# Fitting a minibinder to an exposed strand on a dehydrogenase

An exposed β-strand poses a chemical problem in two parts. Its backbone offers hydrogen bonds that demand precise alignment, while the surrounding side chains need a partner of complementary shape and polarity. Here a 90-residue minibinder faces such a site on an NADP-dependent 7-alpha-hydroxysteroid dehydrogenase from Stappiaceae.

Target sequence: MRLAKAVFPHIGNHGCGSFVAISGIEAGQPRLPFTLGPTRLALHGFIQLLADRYGRQGIRFNAVAPGLMESAHAEFHPEWTETVPMGRVGRNEEVGRTIAFLLSEASSYITGQCLTVDGGVNRPVGN

Starting design: MRRDFDRDGREIARSDESPLDPSDPDVLERFRESSGRRRLTRAQREALERAAADIVARSQGRIILVGFFLNPDGTLRVESKAIDPRLRRR

Predicted structure:
């Protein structure tokens, strides 16, 4: 029997143990990552819906949102890291290890989460 | 994209045009069996980490869905596909 279709109809009908959605990196300025709140909120909501729908089948869905990465050629723009609390761009392998963790059994009770890997750029809501 | 890695983490196959298709029953069944049965070797975990890093580098503002499964012969297959969570509304 076919399950109801989600916004992403090819995922979850017959299950993989874990999926990770990577929010794409805009080339550009480090001060932007979570200033695009509607886009992040939509991705997080989508991931939560998938986690809710397929959780009883043991299928996990999480998202990773990278901040400013080495692939943005920040060596040509050293001022970009001034807004990053860790004071540097991230390495692609740092995000890759996080993705692998979320795909693996080490994260077996983690689902429906959007994890920022941004050196601290994302700031808490509020004051 | 699809990338396959042996138990030593060496890439043994790659296809740019074999996107992840969870609507294929055979693909979904292999993913379901793999996720519950076997652990990656250390070398395969490192290969998965590198494959994921490559996806990050090439994401270009898209949302990329990533999954993997472990074939019965012990090879690791990593698959990824660009998705649009708002593509179809009813």
């Amino acid at each position: 029997m076919r399950l109801a279709k989600a916004v992403f109809p090819h995922i979850g009908n017959h299950g993989c143990g874990s999926f990770v959605a990577i929010s794409g990196i805009e080339a550009g300025q480090p001060r932007l990552p979570f200033t695009l709140g509607p886009t992040r909120l939509a991705l997080h909501g989508f991931i939560q819906l998938l986690a809710d729908r397929y959780g009883r089948q043991g299928i996990r869905f999480n998202a990773v949102a990278p901040g400013l990465m080495e692939s943005a050629h920040a060596e040509f723009h050293p001022e970009w890291t001034e807004t990053v609390p860790m004071g540097r761009v991230g390495r692609n392998e740092e995000v890759g290890r996080t993705i692998a963790f979320l795909l693996s059994e080490a994260s077996s009770y983690i689902t429906g989460q959007c994890l920022t890997v941004d050196g601290g750029v994302n700031r808490p809501v509020g004051n | 994209m699809r990338r396959d890695f042996d138990r030593d983490g060496r890439e043994i196959a790659r296809s740019d045009e074999s996107p992840l298709d969870p609507s294929d029953p055979d693909v979904l069944e292999r993913f379901r069996e793999s996720s519950g049965r076997r652990r990656l070797t250390r070398a395969q975990r490192e290969a998965l980490e590198r494959a994921a890093a490559d996806i990050v580098a090439r994401s270009q503002g898209r949302i990329i869905l990533v999954g993997f499964f472990l074939n019965p012969d012990g090879t690791l297959r990593v698959e990824s596909k660009a998705i649009d969570p708002r593509l179809r509304r009813r």

The structures and effects on binding are all computed, not measured, and reflect how a model judges each interface.

At the start, binder R62, I64 and V66 make backbone hydrogen bonds with target G24, I22 and V20. The binder's second helix lies along the target helix spanning N92 to L103, while its first helix and the preceding loop sit by target H10 to C16. Each step mutates the baseline, the best design so far.

## Step 1: S35→D + L48→I

Swapped into the baseline, S35→D + L48→I is predicted to impair binding severely. Binder L48, in the second helix, rests on target A100 and L103, whereas isoleucine keeps only A100. Position 35 has no stable contact either way. The binder also shifts, and its R32 leaves target H14. Shorter reach or a less stable helix could be responsible, but the mutations cannot be judged separately.

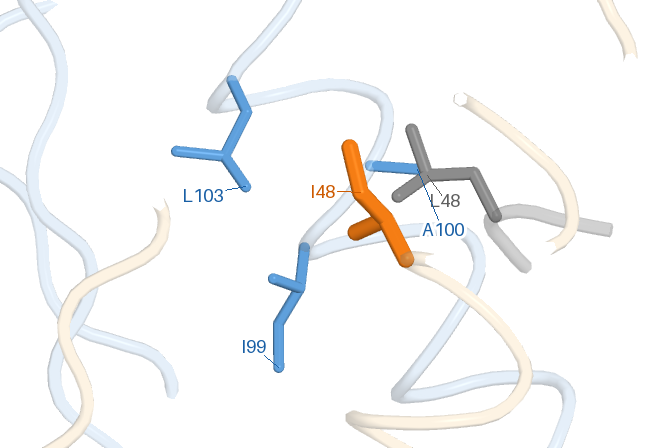
L48→I beside target I99, A100 and L103, with the old side chain gray, the new one orange and target residues blue. These views use one predicted model apiece and draw its polar contacts as dashes; only those that persist from model to model count as bonds in the text.

## Step 2: I63→V

Honestly, the I63→V mutant looks like a wash in the prediction. Both residues pack against target L43 from the binder's strand, so the extra carbon seems dispensable. Binder R32 again loses target H14, this time at no evident cost. The baseline keeps isoleucine.

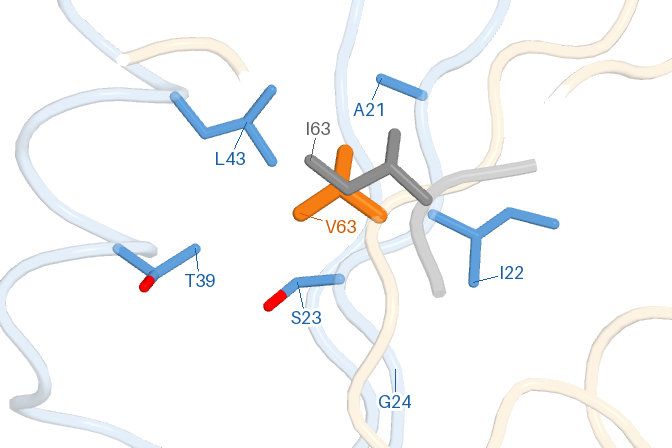
I63→V with target A21 through G24, T39 and L43.

## Step 3: I64→P + R88→K

In the I64→P + R88→K variant, the modelled interaction is weakened. Proline has no amide hydrogen, and the backbone hydrogen bond from binder position 64 to target I22 disappears. The pose moves, rearranging the second helix's contacts, and loop residue 88 loses a glancing touch on target V7. I suspect the broken strand pairing, though it is not tested alone.

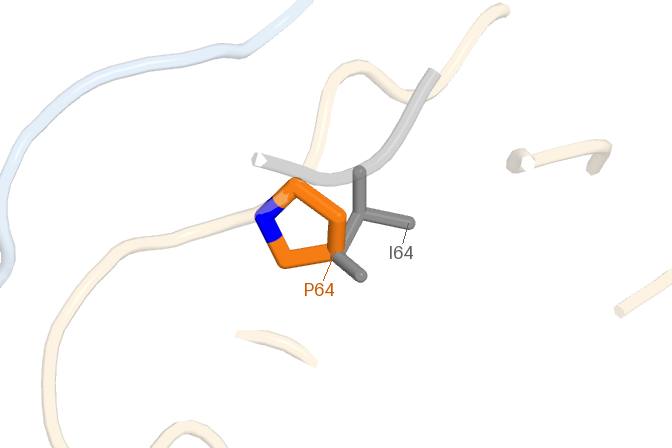
I64→P, with the old binder overlaid on the new pose and no target residue near enough to draw.

## Step 4: L65→Y

Where L65→Y is made, predicted affinity falls steeply. The strand leucine sits against target F8, F19 and A21. Tyrosine trades target F19 for V7, and the binder moves. A rigid ring tipped with a hydroxyl probably fits this nonpolar spot poorly.

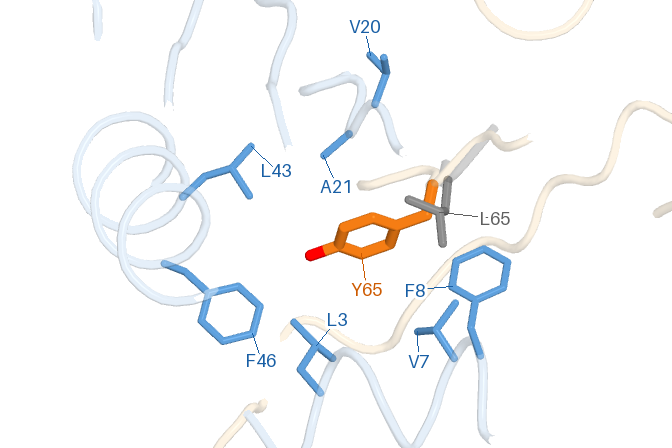
L65→Y among target V7, F8, A21, L43 and F46.

## Step 5: P22→L + L28→P

I'd call P22→L + L28→P a loser for predicted binding. Binder loop residue P22 packs against target H10 and I11, but leucine only grazes H10, N13 and H14 in a shifted pose. Binder position 28 loses its hold on target H14, and proline there may also distort the first helix. Either mutation could carry the cost.

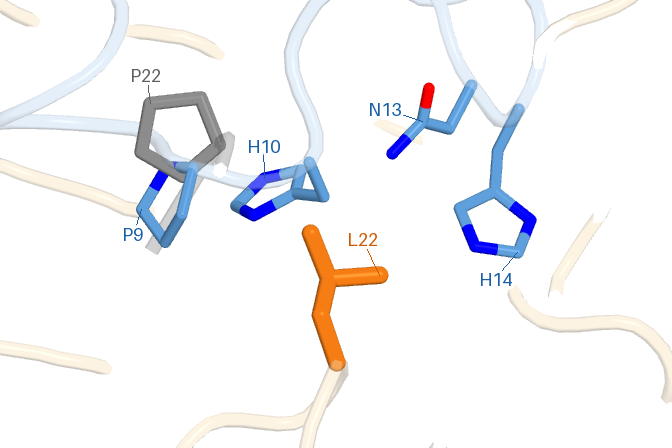
P22→L near target P9, H10, N13 and H14, with the old binder overlaid on the new pose.

## Step 6: L28→H + I55→Y

The way I see it, L28→H + I55→Y is a large loss for computed binding. Binder position 28 moves from target H14 to N13. In the second helix, tyrosine only brushes target I22, where isoleucine packed, and binder V66 loses its packing there too. New contacts form with target V7, H10 and H14, but apparently cannot make up for what is disturbed.

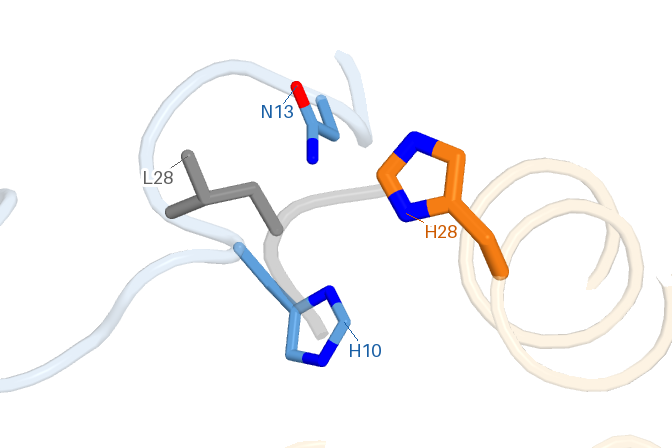
L28→H near target H10 and N13, with the old binder superposed on the new pose.

## Step 7: R62→G

Introduced into the baseline, R62→G leaves predicted binding essentially unaltered. This loop residue bonds to target G24 through its backbone, which glycine does too, so the side chain appears to matter little. The pose shifts and binder V56 leaves target I22 without a clear penalty. The starting design remains the baseline.

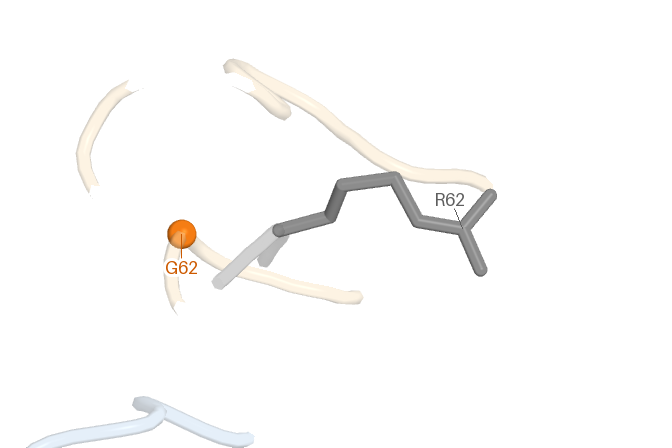
R62→G, with no target residue close enough to be shown.

## Step 8: P85→L

The P85→L mutant looks like an improvement in the model. Proline, in the binder's last loop, meets only target F46, while leucine covers A42, L43 and F46. The likely benefit is that a longer aliphatic side chain buries more of this greasy helix face in the present pose. L85 is carried forward.

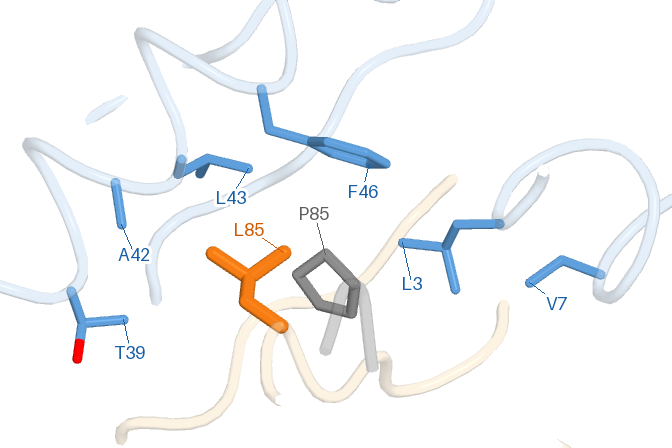
P85→L against target T39, A42, L43 and F46.

## Step 9: P22→I + F31→Y

In the P22→I + F31→Y variant, the predicted interaction is strengthened. Binder P22 only skims target H10 in this baseline, but isoleucine settles against F19, L50 and F61. Binder position 31 switches from target H14 to F19. Its helix neighbours follow: L28 gains target Y54 and I59, R32 trades target H14 for I59, and S35 gives up a hydrogen bond to target H14.

This part of the binder has exchanged a fairly polar loop for a hydrophobic patch, which plausibly explains the gain. Neither mutation can claim it alone, and both join the baseline.

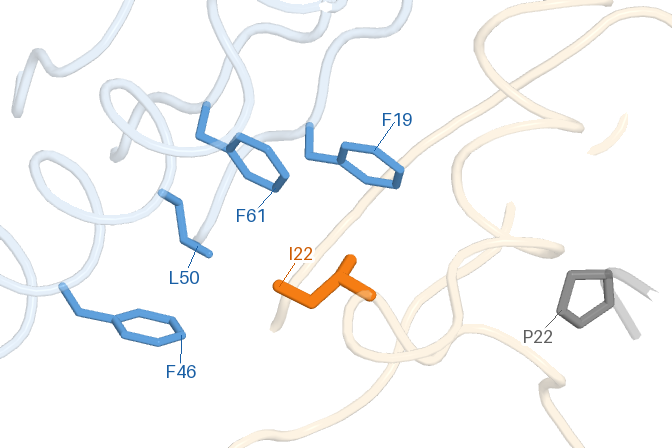
P22→I with target F19, F46, L50 and F61, the old binder overlaid on the new pose.

## Step 10: F69→V

With F69→V, the binder's expected affinity is preserved. Neither residue at this strand position makes a lasting target contact, which probably explains the indifference. Binder S59 picks up target G24, and binder S35 loses packing on target G15. The mutation is not kept.

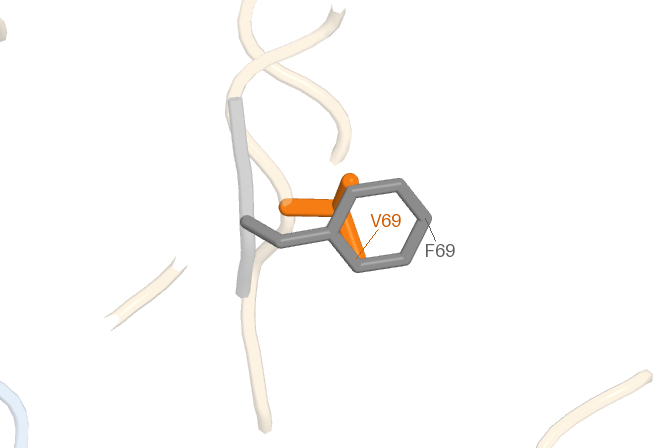
F69→V, with no target residue within drawing distance.

## Step 11: I22→L + L65→W

I'd call I22→L + L65→W a heavy loser for modelled binding. Tryptophan keeps target F19 and A21 and spreads onto others, including L50 and F61, which binder I22 had occupied. The pose shifts, binder L22 ends up at target H10, and binder L20 and L28 come off F19. The indole may crowd out its neighbours, or leucine may suit position 22 poorly. Either way, more contacts for one residue need not mean a better interface.

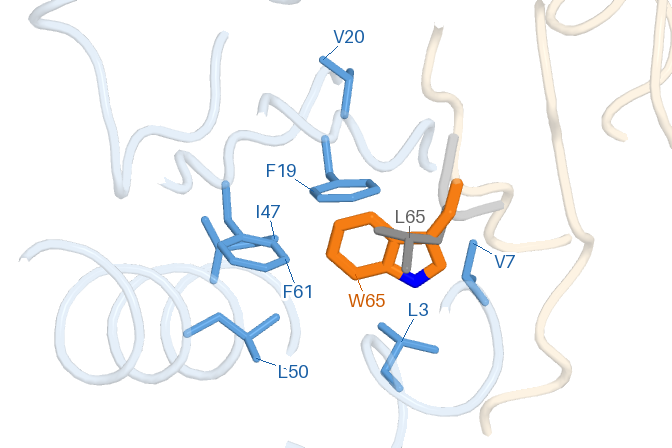
L65→W among target V7, F19, V20, I47, L50 and F61.

## Step 12: L48→F + A52→R

As I read it, L48→F + A52→R is a major loss for predicted binding. The model cannot place this variant reliably, so there are no new contacts to interpret. In the baseline, binder L48 lies on target A100 and L103, and binder A52 on G96 and I99. Alanine facing glycine lets helices approach closely, and I suspect the added bulk prevents that.

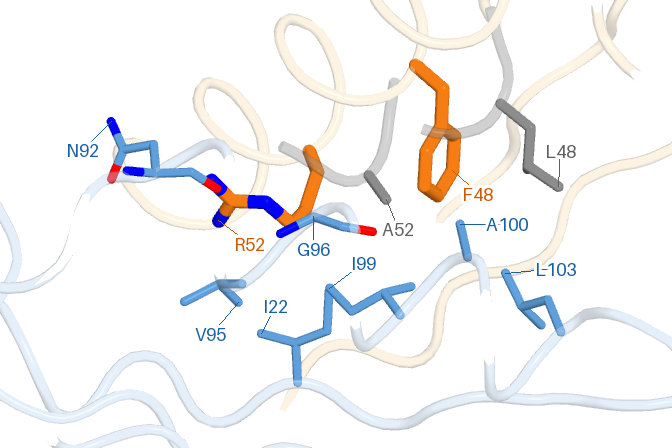
L48→F + A52→R with target G96, I99, A100 and L103.

## Step 13: R32→P + I63→P

Placed in the baseline, R32→P + I63→P is expected to impair binding. Binder R32 lies against target Q57 and I59, whereas proline finds no steady partner. Nearby, binder L28 loses target I59, and binder S35 its packing on G15 and C16. Binder P63 still meets target L43, so the visible damage centres on the first helix, although proline could strain the strand too.

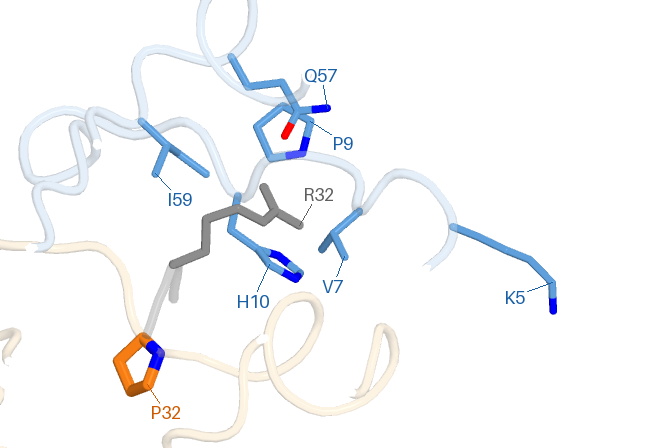
R32→P with target residues including H10, Q57 and I59.

## Step 14: R32→L + E49→F

Frankly, the R32→L + E49→F mutant looks like a serious setback in the prediction. Binder position 32 leaves target Q57 and I59 for I11, the pose changes, and binder I22 loses target F19 and L50. Phenylalanine at binder position 49 still touches target R97 but cannot complement its charge as glutamate can. Both effects may contribute.

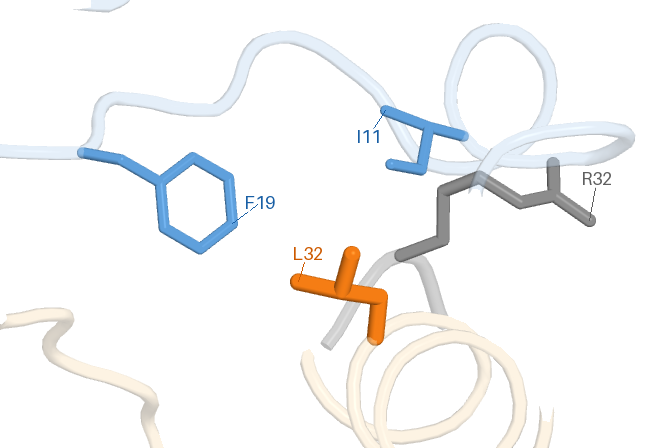
R32→L near target I11 and F19, with the old binder laid over the new pose.

## Step 15: Y31→I

In the Y31→I variant, the computed interaction is weakened. Tyrosine rests on target F19, while isoleucine has no consistent contact. The binder moves, its L20 and I22 lose target F19, and the latter also loses target L50. This single mutation suggests that tyrosine helps seat the whole cluster, perhaps through its ring's reach, though it says nothing separate about the hydroxyl.

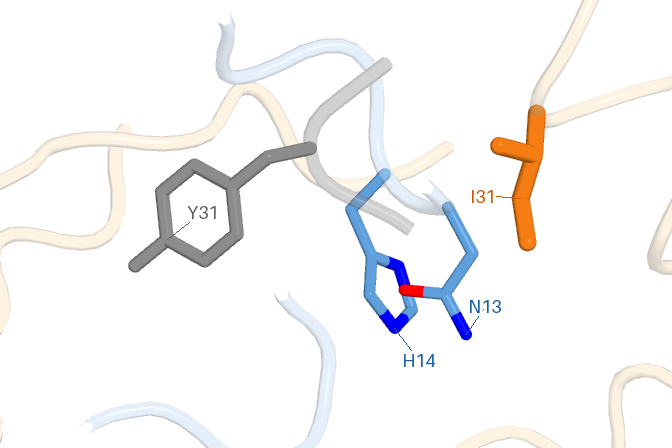
Y31→I near target N13 and H14, with the old binder overlaid on the new pose.

## Step 16: V66→L + L85→P

Where V66→L + L85→P is made, predicted affinity holds about level. Binder L66 keeps the backbone bond to target V20 and the packing on I22, and adds L103, while the second helix sheds some contacts. The restored P85 now reaches target A42, L43 and F46, just as leucine does. Leucine's earlier advantage may therefore depend on context, or L66 may offset its removal. The baseline stands.

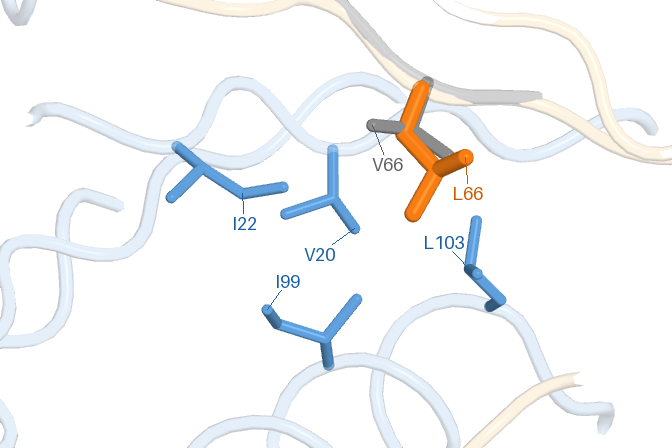
V66→L with target V20, I22, I99 and L103.

## Step 17: I22→T + E49→D

I'd call I22→T + E49→D a loser for predicted binding, by a wide margin. Threonine is β-branched like isoleucine but smaller and polar, and it leaves target F19, L50 and F61 for N13. Binder L20 and L28 lose target F19 too. Since binder D49 still contacts target R97, the abandoned hydrophobic patch seems the likelier cause.

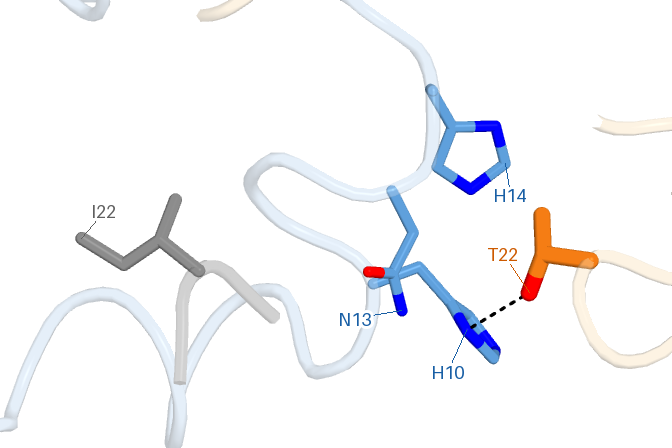
I22→T near target H10, N13 and H14, with the old binder superposed on the new pose.

## Step 18: G61→I

To my eye, G61→I is a large loss for modelled binding. Both residues merely skirt the target loop around G24 and E26, and the only loss elsewhere is binder S35's packing on target G15. The contacts do not explain the drop. Perhaps this binder loop needs backbone angles that glycine adopts easily and isoleucine resists.

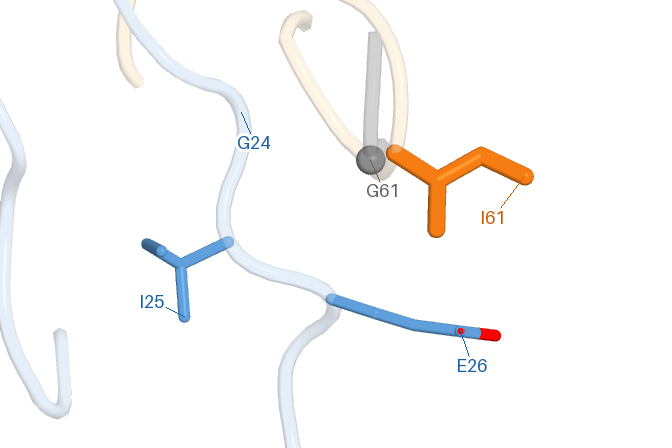
G61→I beside target G24, I25 and E26.

## What this target wants

The best design is the baseline from step 9, carrying P22→I + F31→Y + P85→L. It is predicted to bind far better than the start, with a confidently modelled interface.

Final design: MRRDFDRDGREIARSDESPLDISDPDVLERYRESSGRRRLTRAQREALERAAADIVARSQGRIILVGFFLNPDGTLRVESKAIDLRLRRR

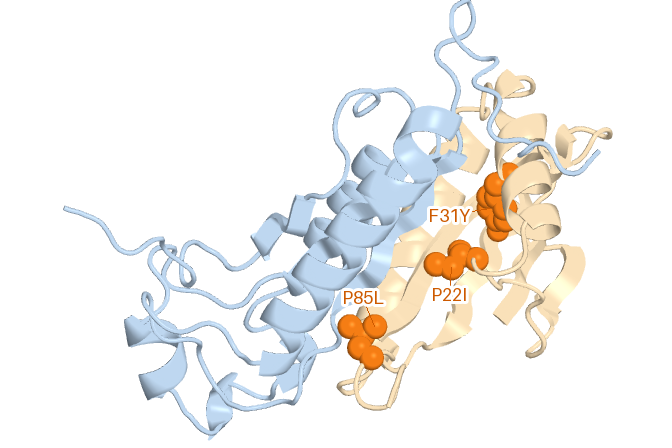
The final complex, with the target pale blue, the binder pale orange and side chains that differ from the start as orange spheres.

The predictions favor a paired strand with hydrophobic packing on both sides. Binder positions 62, 64 and 66 supply backbone hydrogen bonds to target G24, I22 and V20. Glycine at 62 and valine at 63 are tolerated, but position 65 does best as leucine among the residues tried.

On one side, they favor covering target F19, L50, Y54, I59 and F61 with binder isoleucine at 22 and tyrosine at 31, supported by L20, L28 and R32. A nonpolar residue at binder position 85 covers target A42, L43 and F46. On the other side, binder L48, A52, I55 and V56 offer a compact aliphatic face to target I22 and the neighbouring helix, with binder E49 beside target R97. The evidence for that face comes only from paired mutations.

The predictions disfavor proline in the first helix or paired strand, large aromatics at 65, added bulk on the second helix, isoleucine in place of G61, and changes that pull the binder off the patch around target F19.